Editing a minibinder against a Halobacillus DUF309 protein

The target was a DUF309 domain-containing protein from Halobacillus, or possibly one domain of it: MYPRPYVDFLTHFHGTRDYFECHEELEEHWKETEPGYRDSVWVLLIQFAVSLYHFRRGNRKGAETLINKTFDKLSVNDKQLEQLGIDSAMFTQLILEIKDDIQSFKGYQSPVIPIFDENLVQLIKSRCAEWGVIYGTPSDFSNTKLINKHMKKFRN

The starting design was a minibinder of 63 residues: SEERRRELERRFRAAARELARELGYEEFAEFLIDLFMIEIKDHIEEIGSPEEARRLFREYLEN

Predicted structure:
Amino acid sequence: MYPRPYVDFLTHFHGTRDYFECHEELEEHWKETEPGYRDSVWVLLIQFAVSLYHFRRGNRKGAETLINKTFDKLSVNDKQLEQLGIDSAMFTQLILEIKDDIQSFKGYQSPVIPIFDENLVQLIKSRCAEWGVIYGTPSDFSNTKLINKHMKKFRN
Amino acid sequence: SEERRRELERRFRAAARELARELGYEEFAEFLIDLFMIEIKDHIEEIGSPEEARRLFREYLEN
């Protein structure tokens, strides 16, 4: 059984592509369960989402900083990632690919976290359907609220 | 003293927020500052000033 904030994180990550909401879901969970533990798997996943937020916005420096911090936490979280249904070896390769994309001035592409637990994948797809989005959909760059959500956090 | 340490921590956070805003991290500033403060928790009085904390936070963000 996976924590509800983690399922919500994965649903935002793959469905809405709302990386700010990804951060909010897991930050609250991290503070409740592992306060002060900076090498937590939750911190790893947050920094991954934040790196993508910056990459998508064209902040290459911010993207590079956060993908490097994500990478640095991989080895101490192999077991925790596997317990969360993530293929840690494939996730490492994805992070290295994104790091290379940032460094080589390649454009942002919406990634898919390598989840090996098929029950979790089906749960996320069901949650995406409930939210009116499709699992694995690329980011919608025409949605300025999504791309710049925090900068326009006050809504009517 | 404990009161001095808490005052330094408040000042360090304020300096780090200012830098986070300048560098474009303000959306995630509190999260990043929390991680930074955890990293430096045993060195608050040694660091001693918001100016040094700001310099260290920049290094934290760059590494």

The site lay mostly on the target's helices, with help from nearby loops. Binder F28, in the loop after the first helix, rested against target F20, H23, V50 and Y53. From the binder's second helix, F31, L35 and I38 covered a largely nonpolar patch around target W30, while D34 and E39 formed salt bridges with target K31 and R38. The third helix reached target T65 and K69.

All structures here were computed, so every effect on binding is a prediction rather than a measurement. Each design was made from the best one so far, called the template.

The first edit, E27P in the binder's loop, raised the predicted affinity. The glutamate had leaned on target H150, whereas the proline lay against the rings of target F20 and Y53, and binder G24 gained a backbone hydrogen bond to target N59. Proline offers a nonpolar ring to aromatic neighbors and restricts the backbone, and either property may have helped. This design became the template.

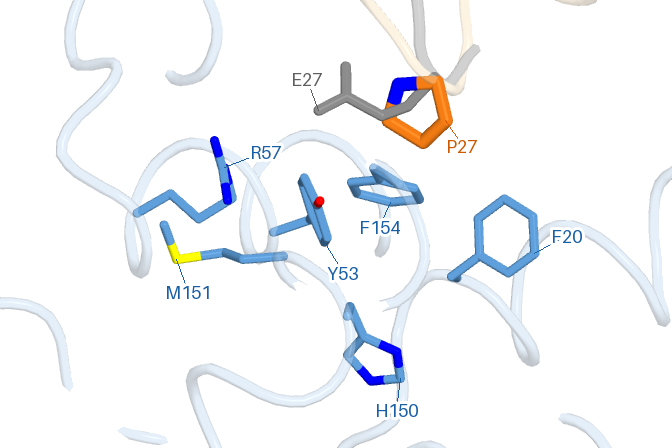
E27P is shown with the old side chain in gray, the new one in orange, and target F20, Y53, R57, H150, M151 and F154 in blue. Dashes in these pictures mark polar contacts in a single prediction; the text follows the consensus of the predictions, so the two can differ.

With Y25H, in the same loop, the design came out far behind in the prediction. The tyrosine had contacted target G62 and L66 and hydrogen-bonded to target T65. The edited binder could not be placed reliably, so there were no new contacts to explain the drop. The template kept Y25.

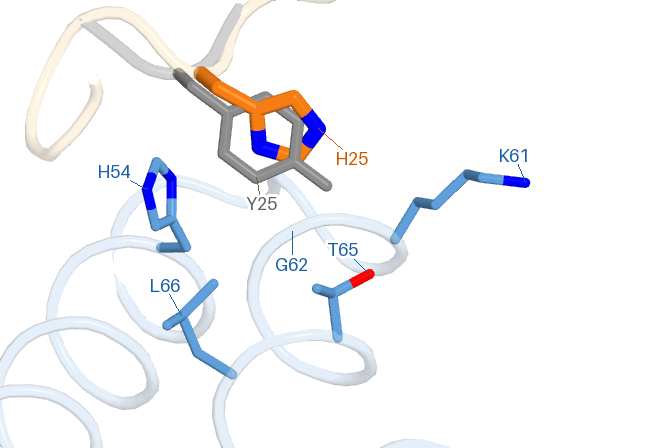
Y25H is laid onto the earlier design's pose, beside target H54, K61, G62, T65 and L66.

Editing the second helix with F31Y and L35I gave a design predicted to bind much more weakly. Binder F31 had sat among target H23, E27, W30, I46 and Q47, and L35 against target W30, R38 and V43. No dependable arrangement emerged for the variant. A hydroxyl can be costly to bury, and isoleucine branches closer to the backbone than leucine, so either edit could have spoiled the fit. Both were dropped.

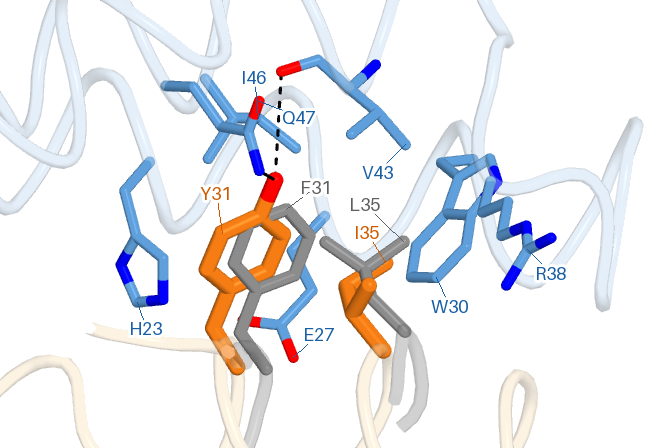
F31Y and L35I appear among target H23, E27, W30, R38, V43, I46 and Q47.

F31Q alone was inferior by the score. Glutamine made a hydrogen bond to target E27 in place of the ring's broad contact, and binder I38 lost touch with target W30. New contacts, from binder P27 to target H150 and from binder L32 to target L66 and K69, apparently did not make up for the lost nonpolar surface. F31 stayed.

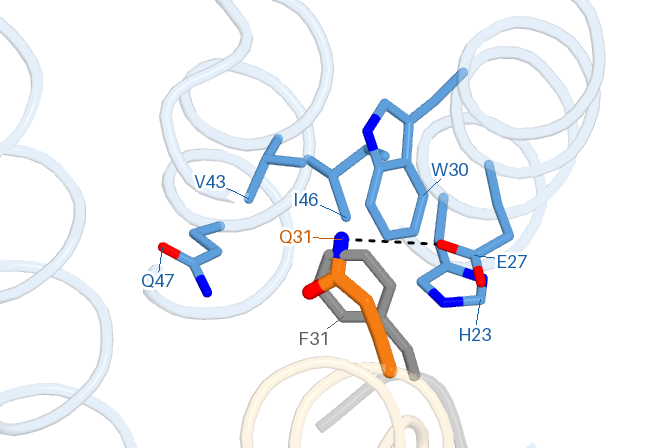
F31Q is shown with target H23, E27, W30, V43, I46 and Q47.

The next design paired F31I with Y60H, and its predicted affinity was far lower. Binder Y60, in the third helix, had rested against target K69 and made a backbone hydrogen bond to it. The new complex was too uncertain to read. Isoleucine may have filled the phenylalanine's space poorly, but its effect could not be separated from the histidine's. Neither was kept.

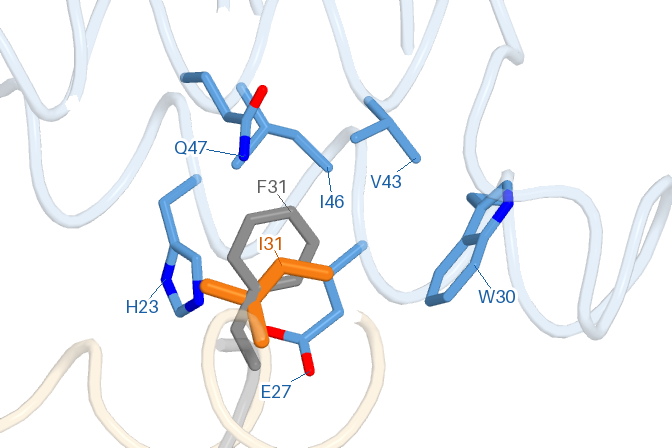
F31I is shown beside target H23, E27, W30, V43, I46 and Q47.

R21F and Y25L together came out ahead in the prediction. Binder position 21, in the first helix, had no lasting contact with the target before or after. L25 only grazed target H54, G62 and L66, without the tyrosine's hydrogen bond. Elsewhere, binder P27 gained target H150, binder L32 gained target L66, and binder F31 lost target Q47, while binder L61 traded its backbone hydrogen bond to target T65 for packing. These scattered shifts did not reveal which edit helped, and both entered the template.

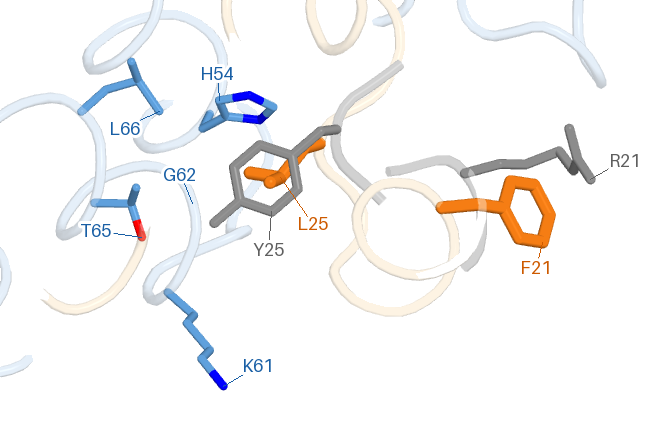
The design with Y25L and R21F is shown near target H54, K61, G62, T65 and L66.

F31M was predicted to bind far more weakly. Methionine kept the ring's contacts with target W30, V43 and I46 but not with target E27. Binder P27 also parted from target F20, and binder L35 from target V43. Nonpolar character alone therefore seemed insufficient, and the pocket probably favored phenylalanine's particular shape. The template was unchanged.

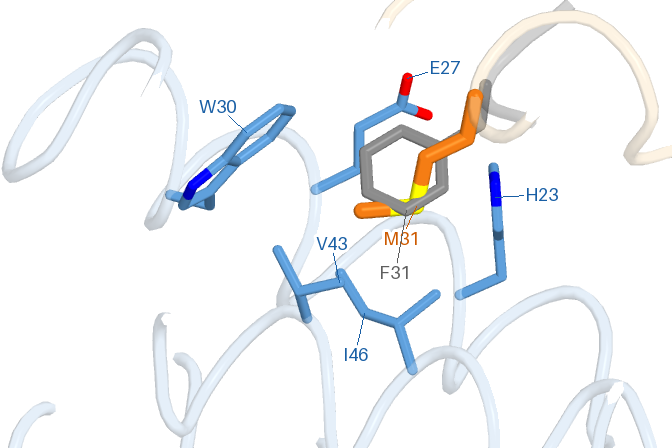
F31M appears with target H23, E27, W30, V43 and I46.

The loop edit E26G proved far inferior by the score. The glutamate had only brushed target Y53, H54, M151 and K152. Glycine was similarly marginal, near target H54, M151 and F154, and binder P27 gained contact with target F154. The contacts explained little, though glycine's flexibility may have loosened the loop. E26 was retained.

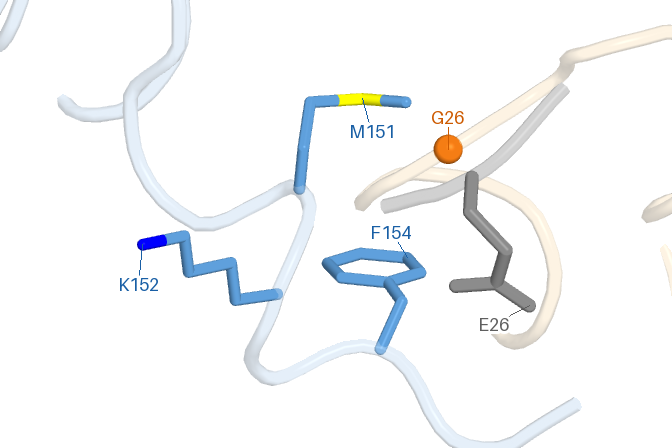
E26G is shown near target M151, K152 and F154.

L25Y and P27E, which restored the starting loop, sharply lowered the predicted affinity. The leucine had made only light contacts, while the proline had met target F20, Y53 and H150. The variant had no trustworthy placement. Losing the proline was a plausible cause, although the paired edits left that open, and both were discarded.

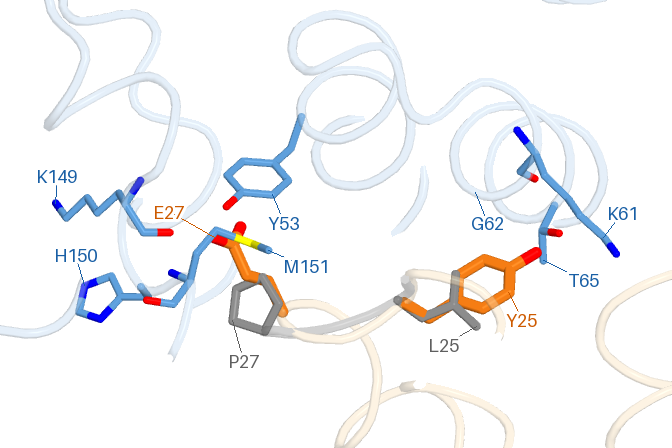
P27E and L25Y are laid onto the earlier design's pose, with target Y53, K61, G62, T65, K149, H150 and M151.

A design carrying E39L and Y60L came out behind in the prediction. Binder L39 still touched target R38 but could not form the glutamate's salt bridge. Binder L60 kept the backbone hydrogen bond to target K69 but lost the tyrosine's packing there. Either loss may have outweighed the gains elsewhere, which included contacts from binder L25 and F28 to target H54. The template kept E39 and Y60.

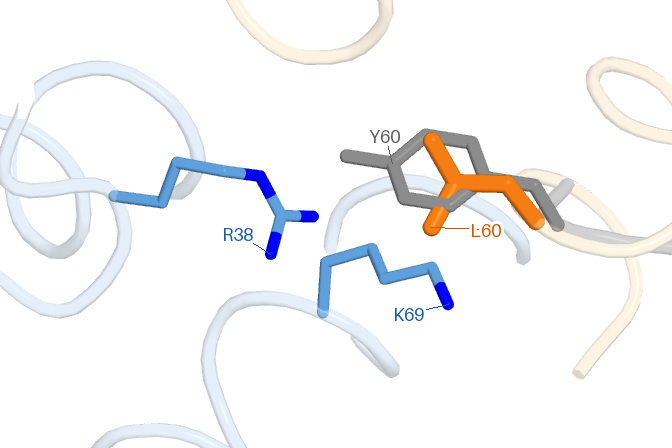
Y60L is shown with target R38 and K69.

With P27K and F31E, the binder was predicted to bind much more weakly. The proline had rested on target F20, Y53 and H150, and the phenylalanine on target E27, W30, V43 and I46. The variant's position could not be established. Charges probably suited neither patch, and the new glutamate may also have been repelled by target E27. Neither edit was adopted.

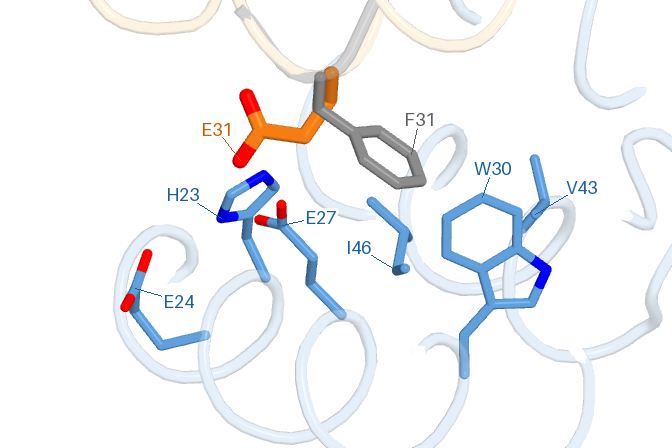
F31E is laid onto the earlier design's pose, among target H23, E24, E27, W30, V43 and I46.

I38A, in the second helix, left the predicted affinity much lower. The isoleucine had lain against target loop residues G36 and R38, whereas alanine scarcely reached the arginine. Binder E39 also lost its salt bridge, and binder P27 and L35 lost target F20 and V43, respectively. Bulk here probably helped to seat the wider interface, and the edit was not carried forward.

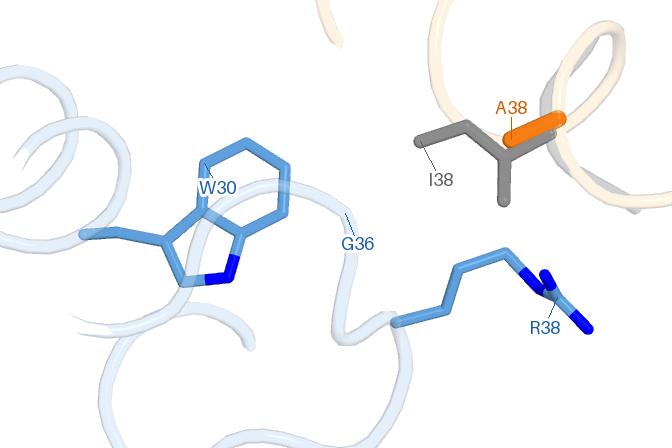
I38A is shown beside target W30, G36 and R38.

The design combining L25H and I38L was predicted to bind more tightly. Where binder L25 had made glancing contacts, H25 lay against target H54 and hydrogen-bonded to it. Binder L38 kept target G36 and R38 and added W30. The backbone hydrogen bond to target N59 passed from binder G24 to L23, and binder P27 reached target M151. Either edit could account for the gain. Histidine at 25 had fared badly before, without F21 or L38, so its effect probably depended on the surrounding sequence. Both edits joined the template.

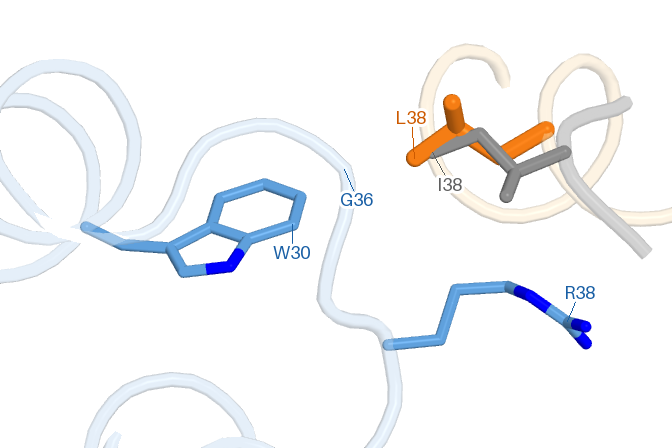
I38L appears with target W30, G36 and R38.

P27E with P50D was far inferior by the score. Binder E27 kept target Y53 and H150 and formed a salt bridge with target R57, but gave up the proline's contacts with target F20 and M151. Binder position 50, in the third helix, made no consistent target contact in either form, though an effect on the fold remained possible. Both edits were set aside.

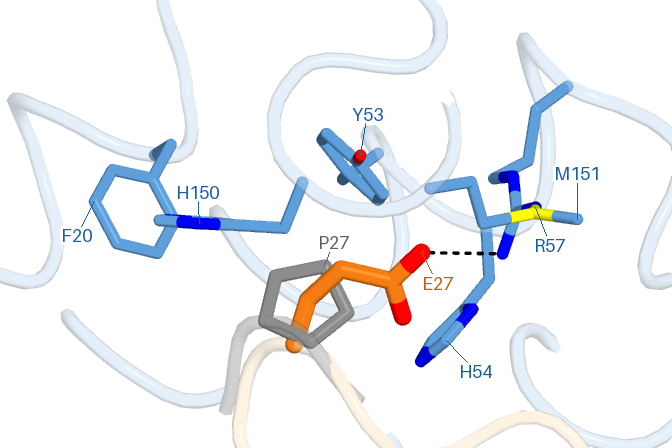
P27E is shown with target F20, Y53, H54, R57, H150 and M151.

Pairing H25L with P27E put the design far behind in the prediction. Leucine touched target H54 and G62 but lacked the histidine's hydrogen bond. Glutamate again paired with target R57, keeping only Y53 among the proline's partners. The blame could not be divided, but once more the salt bridge did not rescue the design. The template kept H25 and P27.

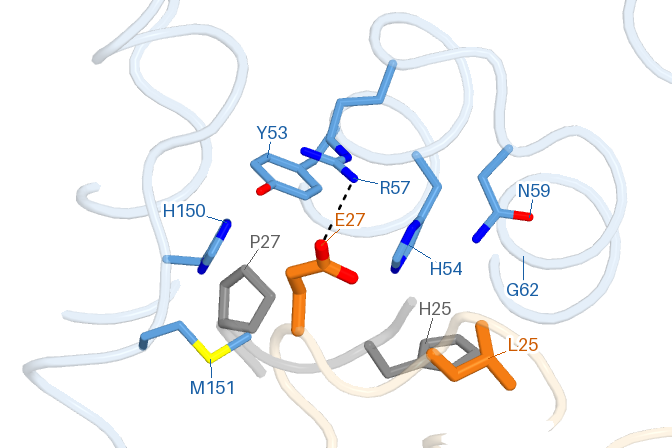
P27E and H25L appear near target Y53, H54, R57, N59, G62, H150 and M151.

After P27N alone, predicted affinity was far lower. Asparagine still met target F20 and H150, and it hydrogen-bonded to target Y53 and the backbone of target K149, but the proline's packing against target Y53 and M151 was gone. This suggested that proline's ring or rigidity was worth more than added polar bonds. P27 stayed.

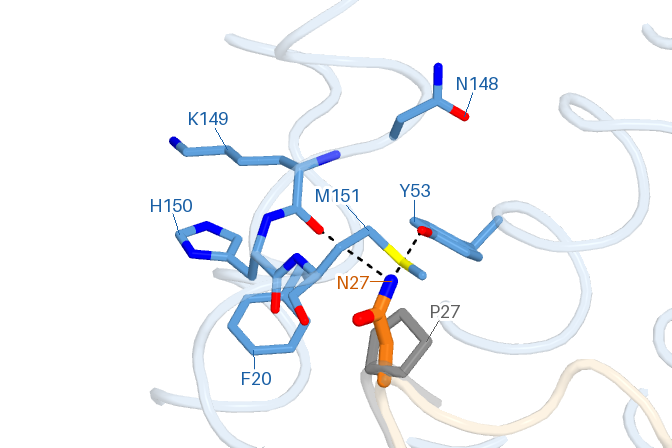
P27N is shown among target F20, Y53, N148, K149, H150 and M151.

P27D and L38D gave a design predicted to bind far more weakly. The proline had lain among target F20, Y53, H150 and M151, and the leucine against target W30, G36 and R38. No reliable complex was obtained. A short, charged side chain was probably a poor substitute at either site, though the effects were not separated. Both edits were dropped.

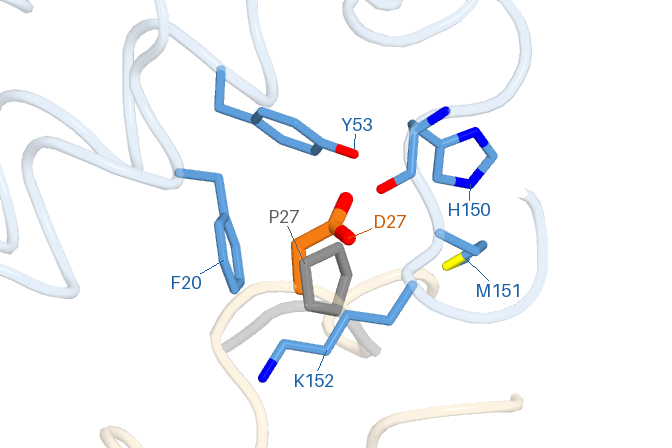
P27D is laid onto the earlier design's pose, beside target F20, Y53, H150, M151 and K152.

The best design overall was the template produced by L25H and I38L, which differed from the start by R21F, Y25H, E27P and I38L. It was predicted to bind far more tightly than the starting design, with a confidently modeled interface. Its sequence was: SEERRRELERRFRAAARELAFELGHEPFAEFLIDLFMLEIKDHIEEIGSPEEARRLFREYLEN

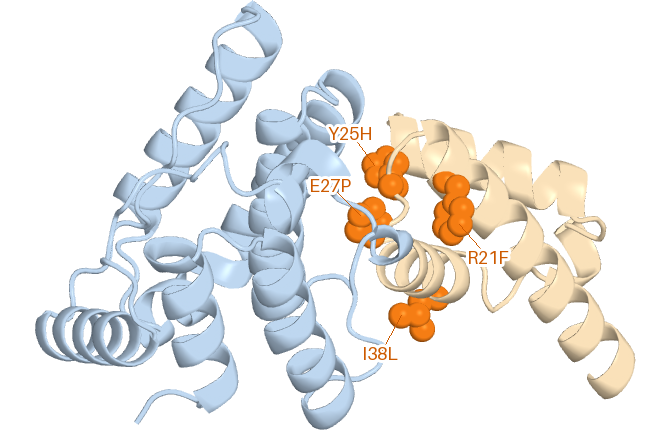
The whole final complex is shown with the target in pale blue, the binder in pale orange, and the side chains that differ from the start as orange spheres.

The predictions favored a binder whose loop and second helix laid well-fitted nonpolar side chains across the target's aromatic patches. The clearest preferences were proline at binder position 27, against target F20 and Y53, and phenylalanine at 31, beside target W30 and I46. Position 38 did best with a bulky aliphatic residue, leucine or isoleucine. Binder F28 and L35 also sat in this core, although F28 was never edited and L35 never alone. Around the edge, the best design had H25 bonded to target H54, E39 beside target R38 and Y60 against target K69, choices supported only by paired edits. The predictions argued against glycine at 26, alanine at 38, and trading the rings at 27 or 31 for polar or charged side chains, even when these made new hydrogen bonds or salt bridges.